# Tuning a minibinder against S-adenosylmethionine decarboxylase

The starting design is a helical minibinder of 87 residues, modelled against the S-adenosylmethionine decarboxylase proenzyme of Candidatus Curtissbacteria.

Target sequence: MQTKRYHIICDLKNCNEKIKDKQAIREFLEGFVKMLNMTILEGPIIAEGLPENPGLSAVVIIDYSDISVHSFTKYDEALIDIFSCKEFNKELALDYCLKFFGVDKENSRIKEIWWG

Starting design: SKEARKKLKKLLEEDPDAKEIAVELMEDYYDNGSEDQRKVAKKVLKLLDEGDFDGAIKEMAEFLGSFFVEAIFPDYFKRHAERRRNQ

In silico complex, binder last:
């Protein structure tokens, strides 16, 4: 059986203040995994960026791969990467990303990759 | 907020297609979830079938978080219900 890969990258601009809050980022990742009907295996792990590139970087390992968030707090931007070998509700996932960080769709750039 | 949950409740009570979208989402959680996820989905499905929308919303919020029932599901269920009617 050929394993499929589902990869979505969300590049978000004009994010709300949640991109600066470690607890908000943890809440985002944990809620995301529950909404995707998946299980956390490790994390979330959250790290602060160096002073020259301030922001938060977080990753959670799930039973189907991982989800990551990297905020660029100097620019109010975030990059969200969902990588999974299990198909997931793409539209619900995108709604969650946009609404959690308060981003209008026109301020987002979405790339979807399928292979396998 | 109470106002946001009342919006979802009214949608589920008054729009059978939105209720069907909510049921289908919970059925997906039931079919593809862990044991704990299946138990919650089954409980929500029963409450939706009984017309206990307050109970269903409470269970969804306890499982997924208030953000989903207040910020995500009202627009998501409504949008999908309208899309289905326009097909």
């Amino acid at each position: 059986m050929q394993t499929k890969r589902y990869h979505i990258i969300c590049d978000l601009k004009n994010c709300n203040e949640k991109i600066k809050d470690k607890q908000a980022i943890r809440e985002f990742l944990e809620g995301f995994v529950k909404m995707l009907n998946m299980t956390i295996l490790e994390g979330p792990i959250i790290a602060e960026g160096l002073p020259e590139n301030p922001g938060l970087s977080a990753v959670v390992i799930i039973d189907y791969s991982d989800i990551s968030v990297h905020s660029f707090t100097k620019y109010d931007e975030a990059l969200i990467d969902i990588f999974s070998c299990k198909e997931f509700n793409k539209e619900l996932a995108l709604d969650y990303c946009l609404k959690f960080f308060g981003v209008d769709k026109e301020n987002s750039r979405i790339k979807e990759i399928w292979w396998g | 907020s109470k106002e946001a949950r009342k919006k979802l409740k009214k949608l589920l009570e008054e729009d059978p297609d939105a209720k069907e979208i909510a049921v289908e989402l919970m059925e997906d959680y039931y079919d593809n979830g862990s044991e704990d996820q299946r138990k919650v989905a089954k409980k929500v499905l029963k409450l939706l079938d009984e017309g206990d929308f307050d109970g269903a919303i409470k269970e969804m919020a306890e499982f997924l978080g208030s953000f989903f029932v207040e910020a995500i599901f009202p627009d998501y269920f409504k949008r999908h219900a309208e899309r289905r009617r326009n097909q």

The binder's fifth helix makes most of the contacts. Its F67, F68 and I72 cover a patch formed by target G31, M35, Y96, K99 and F100, while its D75, R79 and R83 form salt bridges among target K99, D95 and E91. Helices 2, 3 and 4 meet the target around K34, M35 and N37.

Each step tests a mutation against the running best, initially the starting design. All structures, and all judgments of stronger, weaker or unchanged binding, are computed rather than measured.

## 1. Y76R

Y76R is predicted to be very harmful. In helix 5, the tyrosine hydrogen-bonds to target N89 and rests against target L92. With arginine, the binder cannot be placed reliably. A flexible, charged chain is probably a poor substitute for a ring that serves both a polar and a nonpolar neighbor.

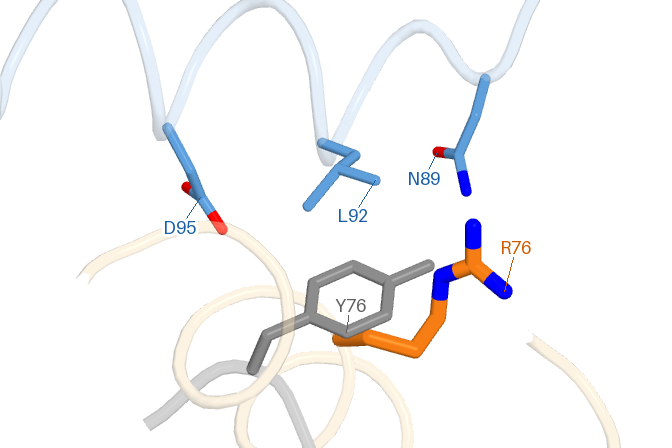
Y76R, laid onto the earlier design's pose near target N89, L92 and D95, with the old side chain gray, the new one orange and target residues blue. Only one of the repeated predictions is pictured each time, with dashes for its possible hydrogen bonds; some don't hold up in repeat predictions, and the text doesn't count them.

## 2. N32Q

N32Q ranks about the same and is not kept. Binder N32, in helix 2, hydrogen-bonds through its backbone to target N37, whereas glutamine only grazes target N37 and K86. That bond appears dispensable.

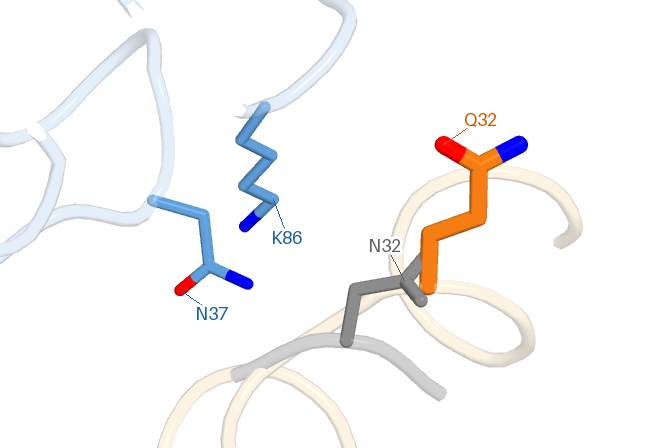
N32Q beside target N37 and K86.

## 3. I72H

With I72H, the design ranks far lower. The helix 5 isoleucine lies against target K99, and the histidine variant has no dependable binding pose. Lysine carries a long hydrocarbon stem beneath its charge, which may suit an aliphatic partner better than a polar ring.

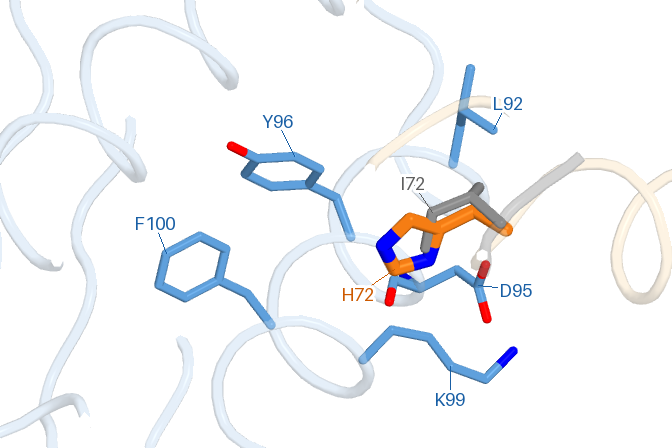
I72H among target L92, D95, Y96, K99 and F100.

## 4. R79Y

R79Y is predicted to be harmful. The arginine, on helix 5, forms salt bridges with target E91 and D95, while tyrosine finds no lasting partner. Binder Y29 also loses its backbone hydrogen bond to target N37. Removing a positive charge beside two acidic residues is the likely cost.

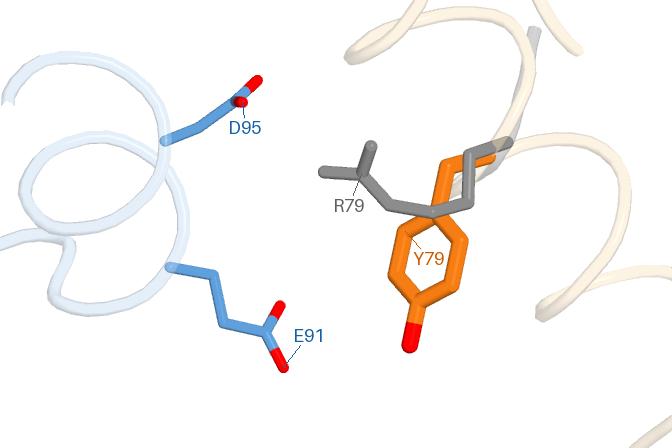
R79Y near target E91 and D95.

## 5. H80N

H80N ranks higher and becomes the running best. Both histidine and asparagine hydrogen-bond from helix 5 to target E91, but the variant adds packing between binder F73 and target L92. The smaller amide may let the helix settle more snugly while preserving the polar contact.

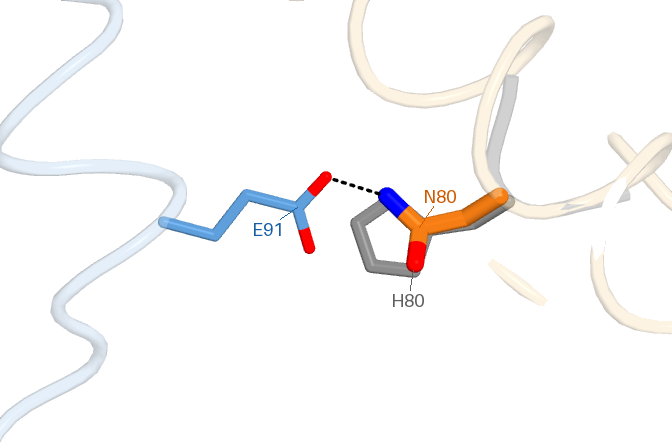
H80N next to target E91.

## 6. L64F

L64F is predicted to be harmless, ranking level with the running best, and is not carried forward. The helix 4 leucine touches target K34, and phenylalanine reaches target M35 as well.

Binder Q37 and F63 gain contacts with target K34, but binder F73 leaves target L92, and binder R79 comes close to the similarly charged target K99. These gains and losses may cancel.

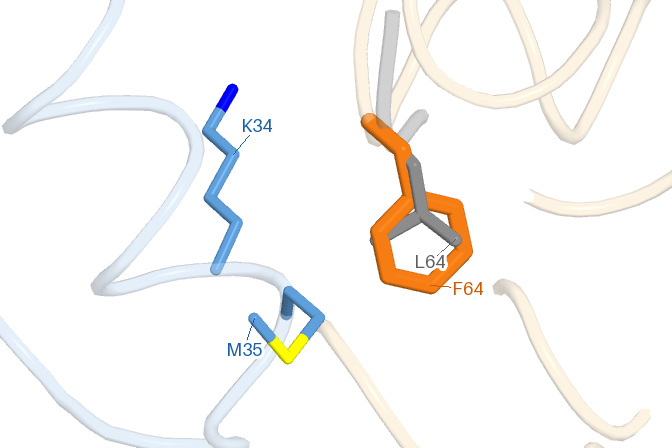
L64F alongside target K34 and M35.

## 7. F67R

F67R ranks far lower. The helix 5 phenylalanine nestles against target Y96, K99 and F100, while arginine holds no consistent contact. Binder F68 also parts from target G31, and binder F73 from target L92. Two aromatic rings and a lysine plausibly offer a good site for a hydrophobic ring and a poor one for another positive charge.

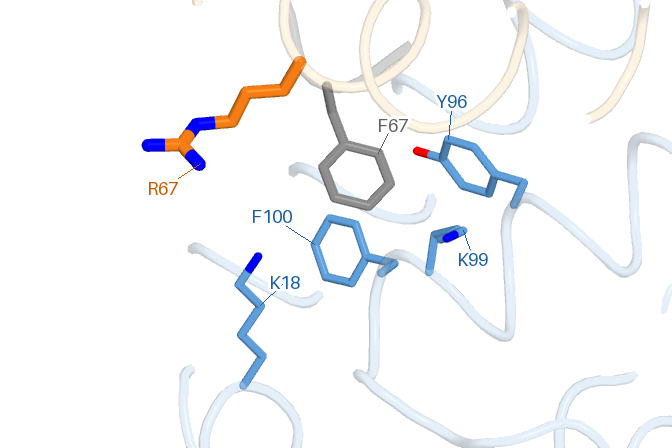
F67R with target K18, Y96, K99 and F100.

## 8. G33L

G33L is predicted to be strongly harmful. The glycine, in the loop between helices 2 and 3, only brushes target N37, yet leucine leaves the complex without a trustworthy pose. So slight a contact does not explain the result. The turn may need glycine's small size or its unusual backbone freedom.

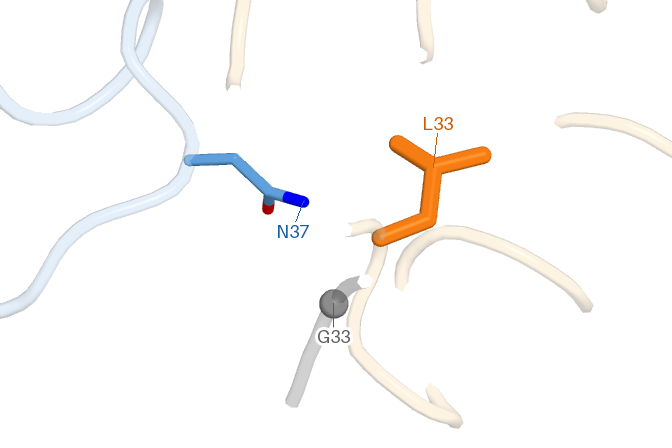
G33L, laid onto the earlier design's pose, near target N37.

## 9. F67E

F67E ranks far below the running best. Glutamate gives up the ring's packing against target Y96, K99 and F100 and merely skims target K18. Binder F68 loses target G31, although binder D28 gains a backbone hydrogen bond to target N37. Since both charges fare badly here, the loss of hydrophobic packing is the likeliest shared cause.

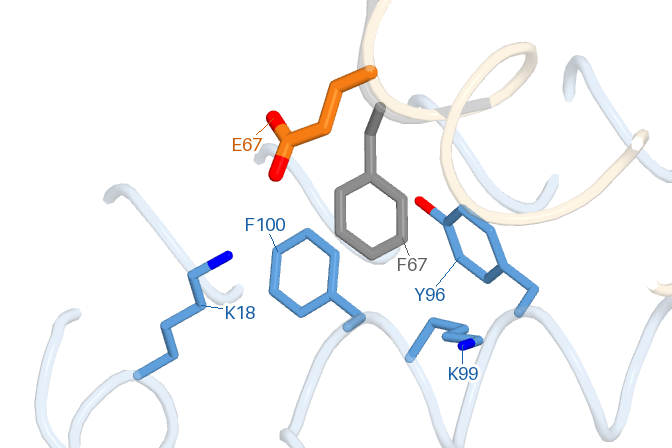
F67E with target K18, Y96, K99 and F100.

## 10. I72V

I72V is predicted to be harmless but no better, so isoleucine stays. In the running best it touches target D95, Y96 and K99. Valine retains the last two, and binder D75 adds packing against target K99. Together with step 3, this suggests that a branched, nonpolar side chain matters more here than its exact length.

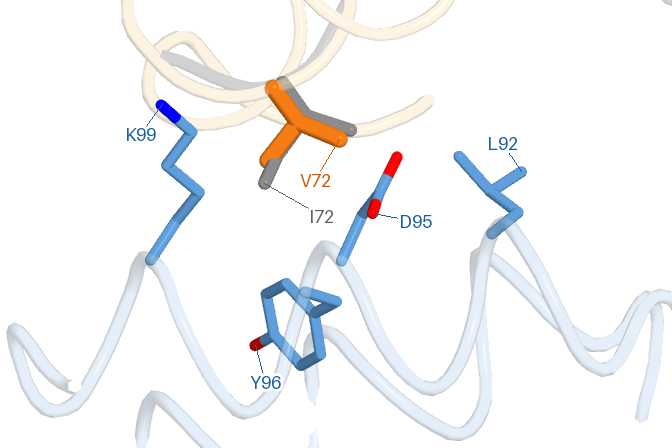
I72V among target L92, D95, Y96 and K99.

## 11. R79W

The R79W variant ranks far lower. Arginine lies along target E91 and pairs with the charges of both E91 and D95, whereas tryptophan makes no stable contact. As in step 4, aromatic bulk seems unable to replace those salt bridges.

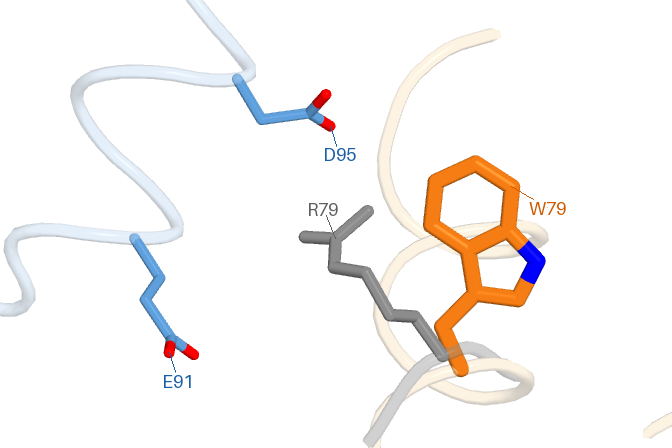
R79W near target E91 and D95.

## 12. D75W

D75W is predicted to be harmful. The helix 5 aspartate forms a salt bridge with target K99. Tryptophan instead leans on target D95 and K99, and binder F73 loses touch with target L92. The new packing apparently does not repay what is lost.

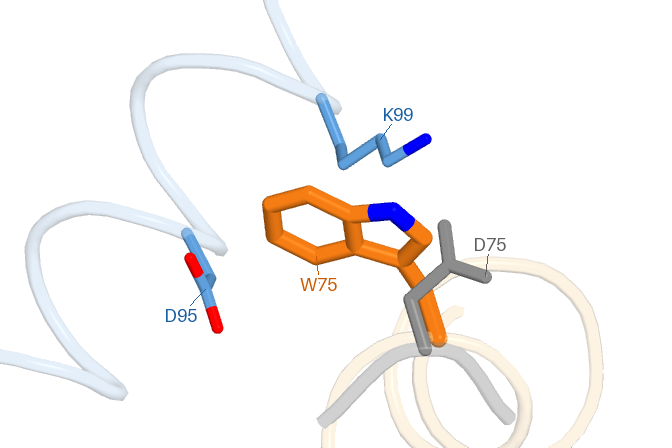
D75W beside target D95 and K99.

## 13. D15S

D15S ranks lower. Neither residue at this binder loop position keeps a target contact, and the only gain is packing between binder Y76 and target N89. The contacts do not account for the decline.

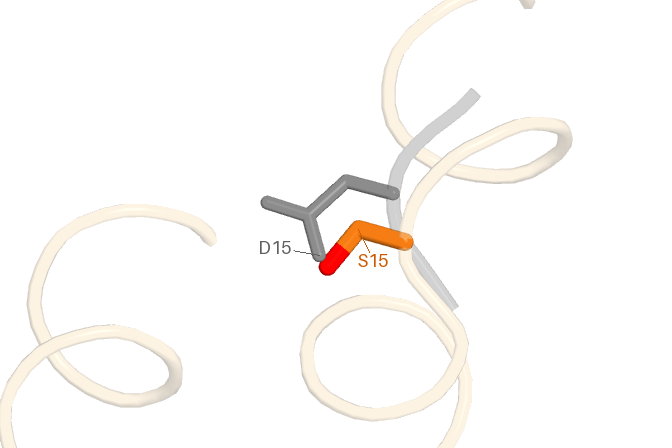
D15S, with no target residue close enough to be drawn.

## 14. Q37H

Q37H is predicted to be helpful and joins H80N in the running best. The helix 3 glutamine touches and hydrogen-bonds to target N37. Histidine keeps the packing but bonds to the backbone of target K34 instead.

Binder D28 gains a backbone hydrogen bond to target N37 as binder N32 loses one. Binder F63 and L64 gain packing against target K34 and M35, respectively, while binder L25 leaves target L92. A closer fit around target K34 and M35 may explain the benefit.

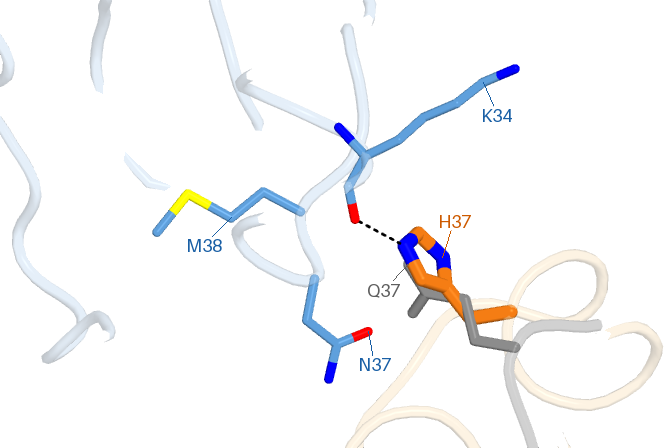
Binder mutation Q37H near target K34, N37 and M38.

## 15. F63L

F63L ranks lower than the new running best. The helix 4 phenylalanine rests on target K34 and hydrogen-bonds to it through the binder's backbone, whereas leucine scarcely reaches it. Binder H37 switches its hydrogen bond to target N37, binder N32 replaces D28 in bonding to that residue, and binder L64 loses target M35. The ring may support the arrangement seen in step 14.

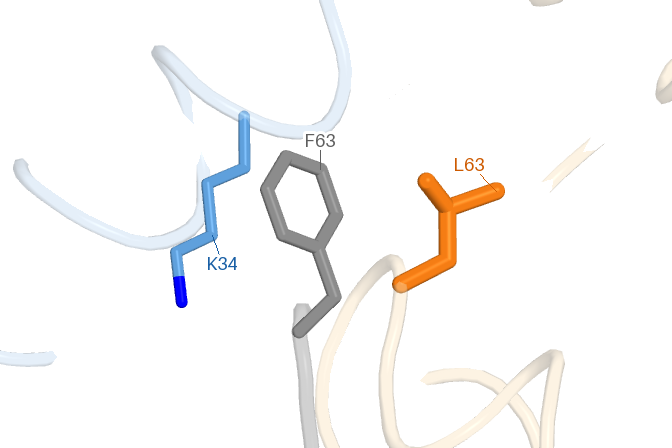
F63L next to target K34.

## 16. F63Q

F63Q is predicted to be very harmful. Glutamine makes only glancing contact with target K34, and binder Y29 and L64 both lose their packing against target M35. Binder D28 loses its backbone bond to target N37, and contacts gained by binder L25 and N32 do not compensate. Glutamine may fare worse than leucine because it sacrifices hydrophobic character as well as the ring.

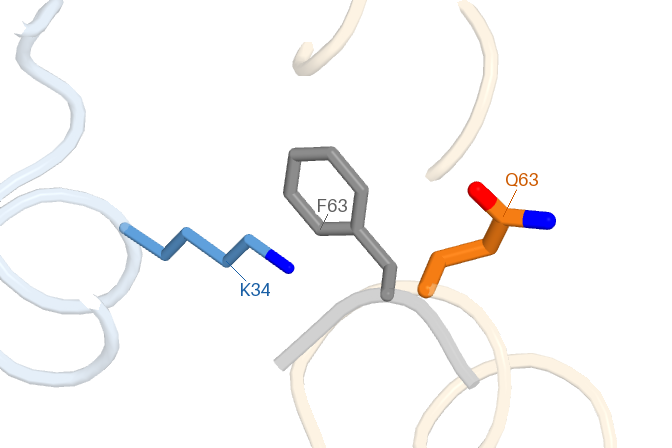
F63Q next to target K34.

## What this target wants from a binder

The best design overall is Q37H+H80N, which ranks far higher than the start and has a confidently predicted interface.

Final design: SKEARKKLKKLLEEDPDAKEIAVELMEDYYDNGSEDHRKVAKKVLKLLDEGDFDGAIKEMAEFLGSFFVEAIFPDYFKRNAERRRNQ

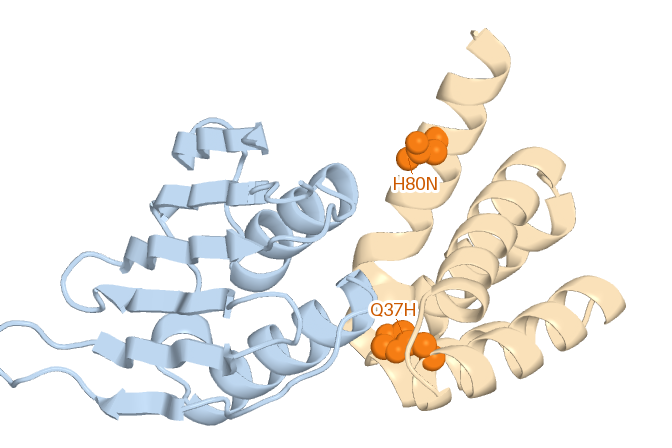
The final complex, with the target pale blue, the binder pale orange and the side chains that differ from the start as orange spheres.

The predictions favor a fifth helix that matches the target's changing surface. Against target Y96, K99 and F100, they prefer phenylalanine at binder position 67, with isoleucine or valine nearby at 72. Farther along, they favor aspartate at 75 for target K99, tyrosine at 76 for target N89 and L92, arginine at 79 for target E91 and D95, and asparagine at 80 for target E91.

Around target K34, M35 and N37, they favor histidine at binder position 37 and phenylalanine at 63, with some latitude at 32 and 64. Binder Y29, F68, A71, F73 and R83 also contact the target, but no step tests them.

The predictions argue against charge at binder position 67, histidine at 72, arginine at 76, aromatic replacements for the salt bridges and removal of the ring at 63. They also favor retaining binder G33 and D15, since even loop residues with little or no target contact can matter.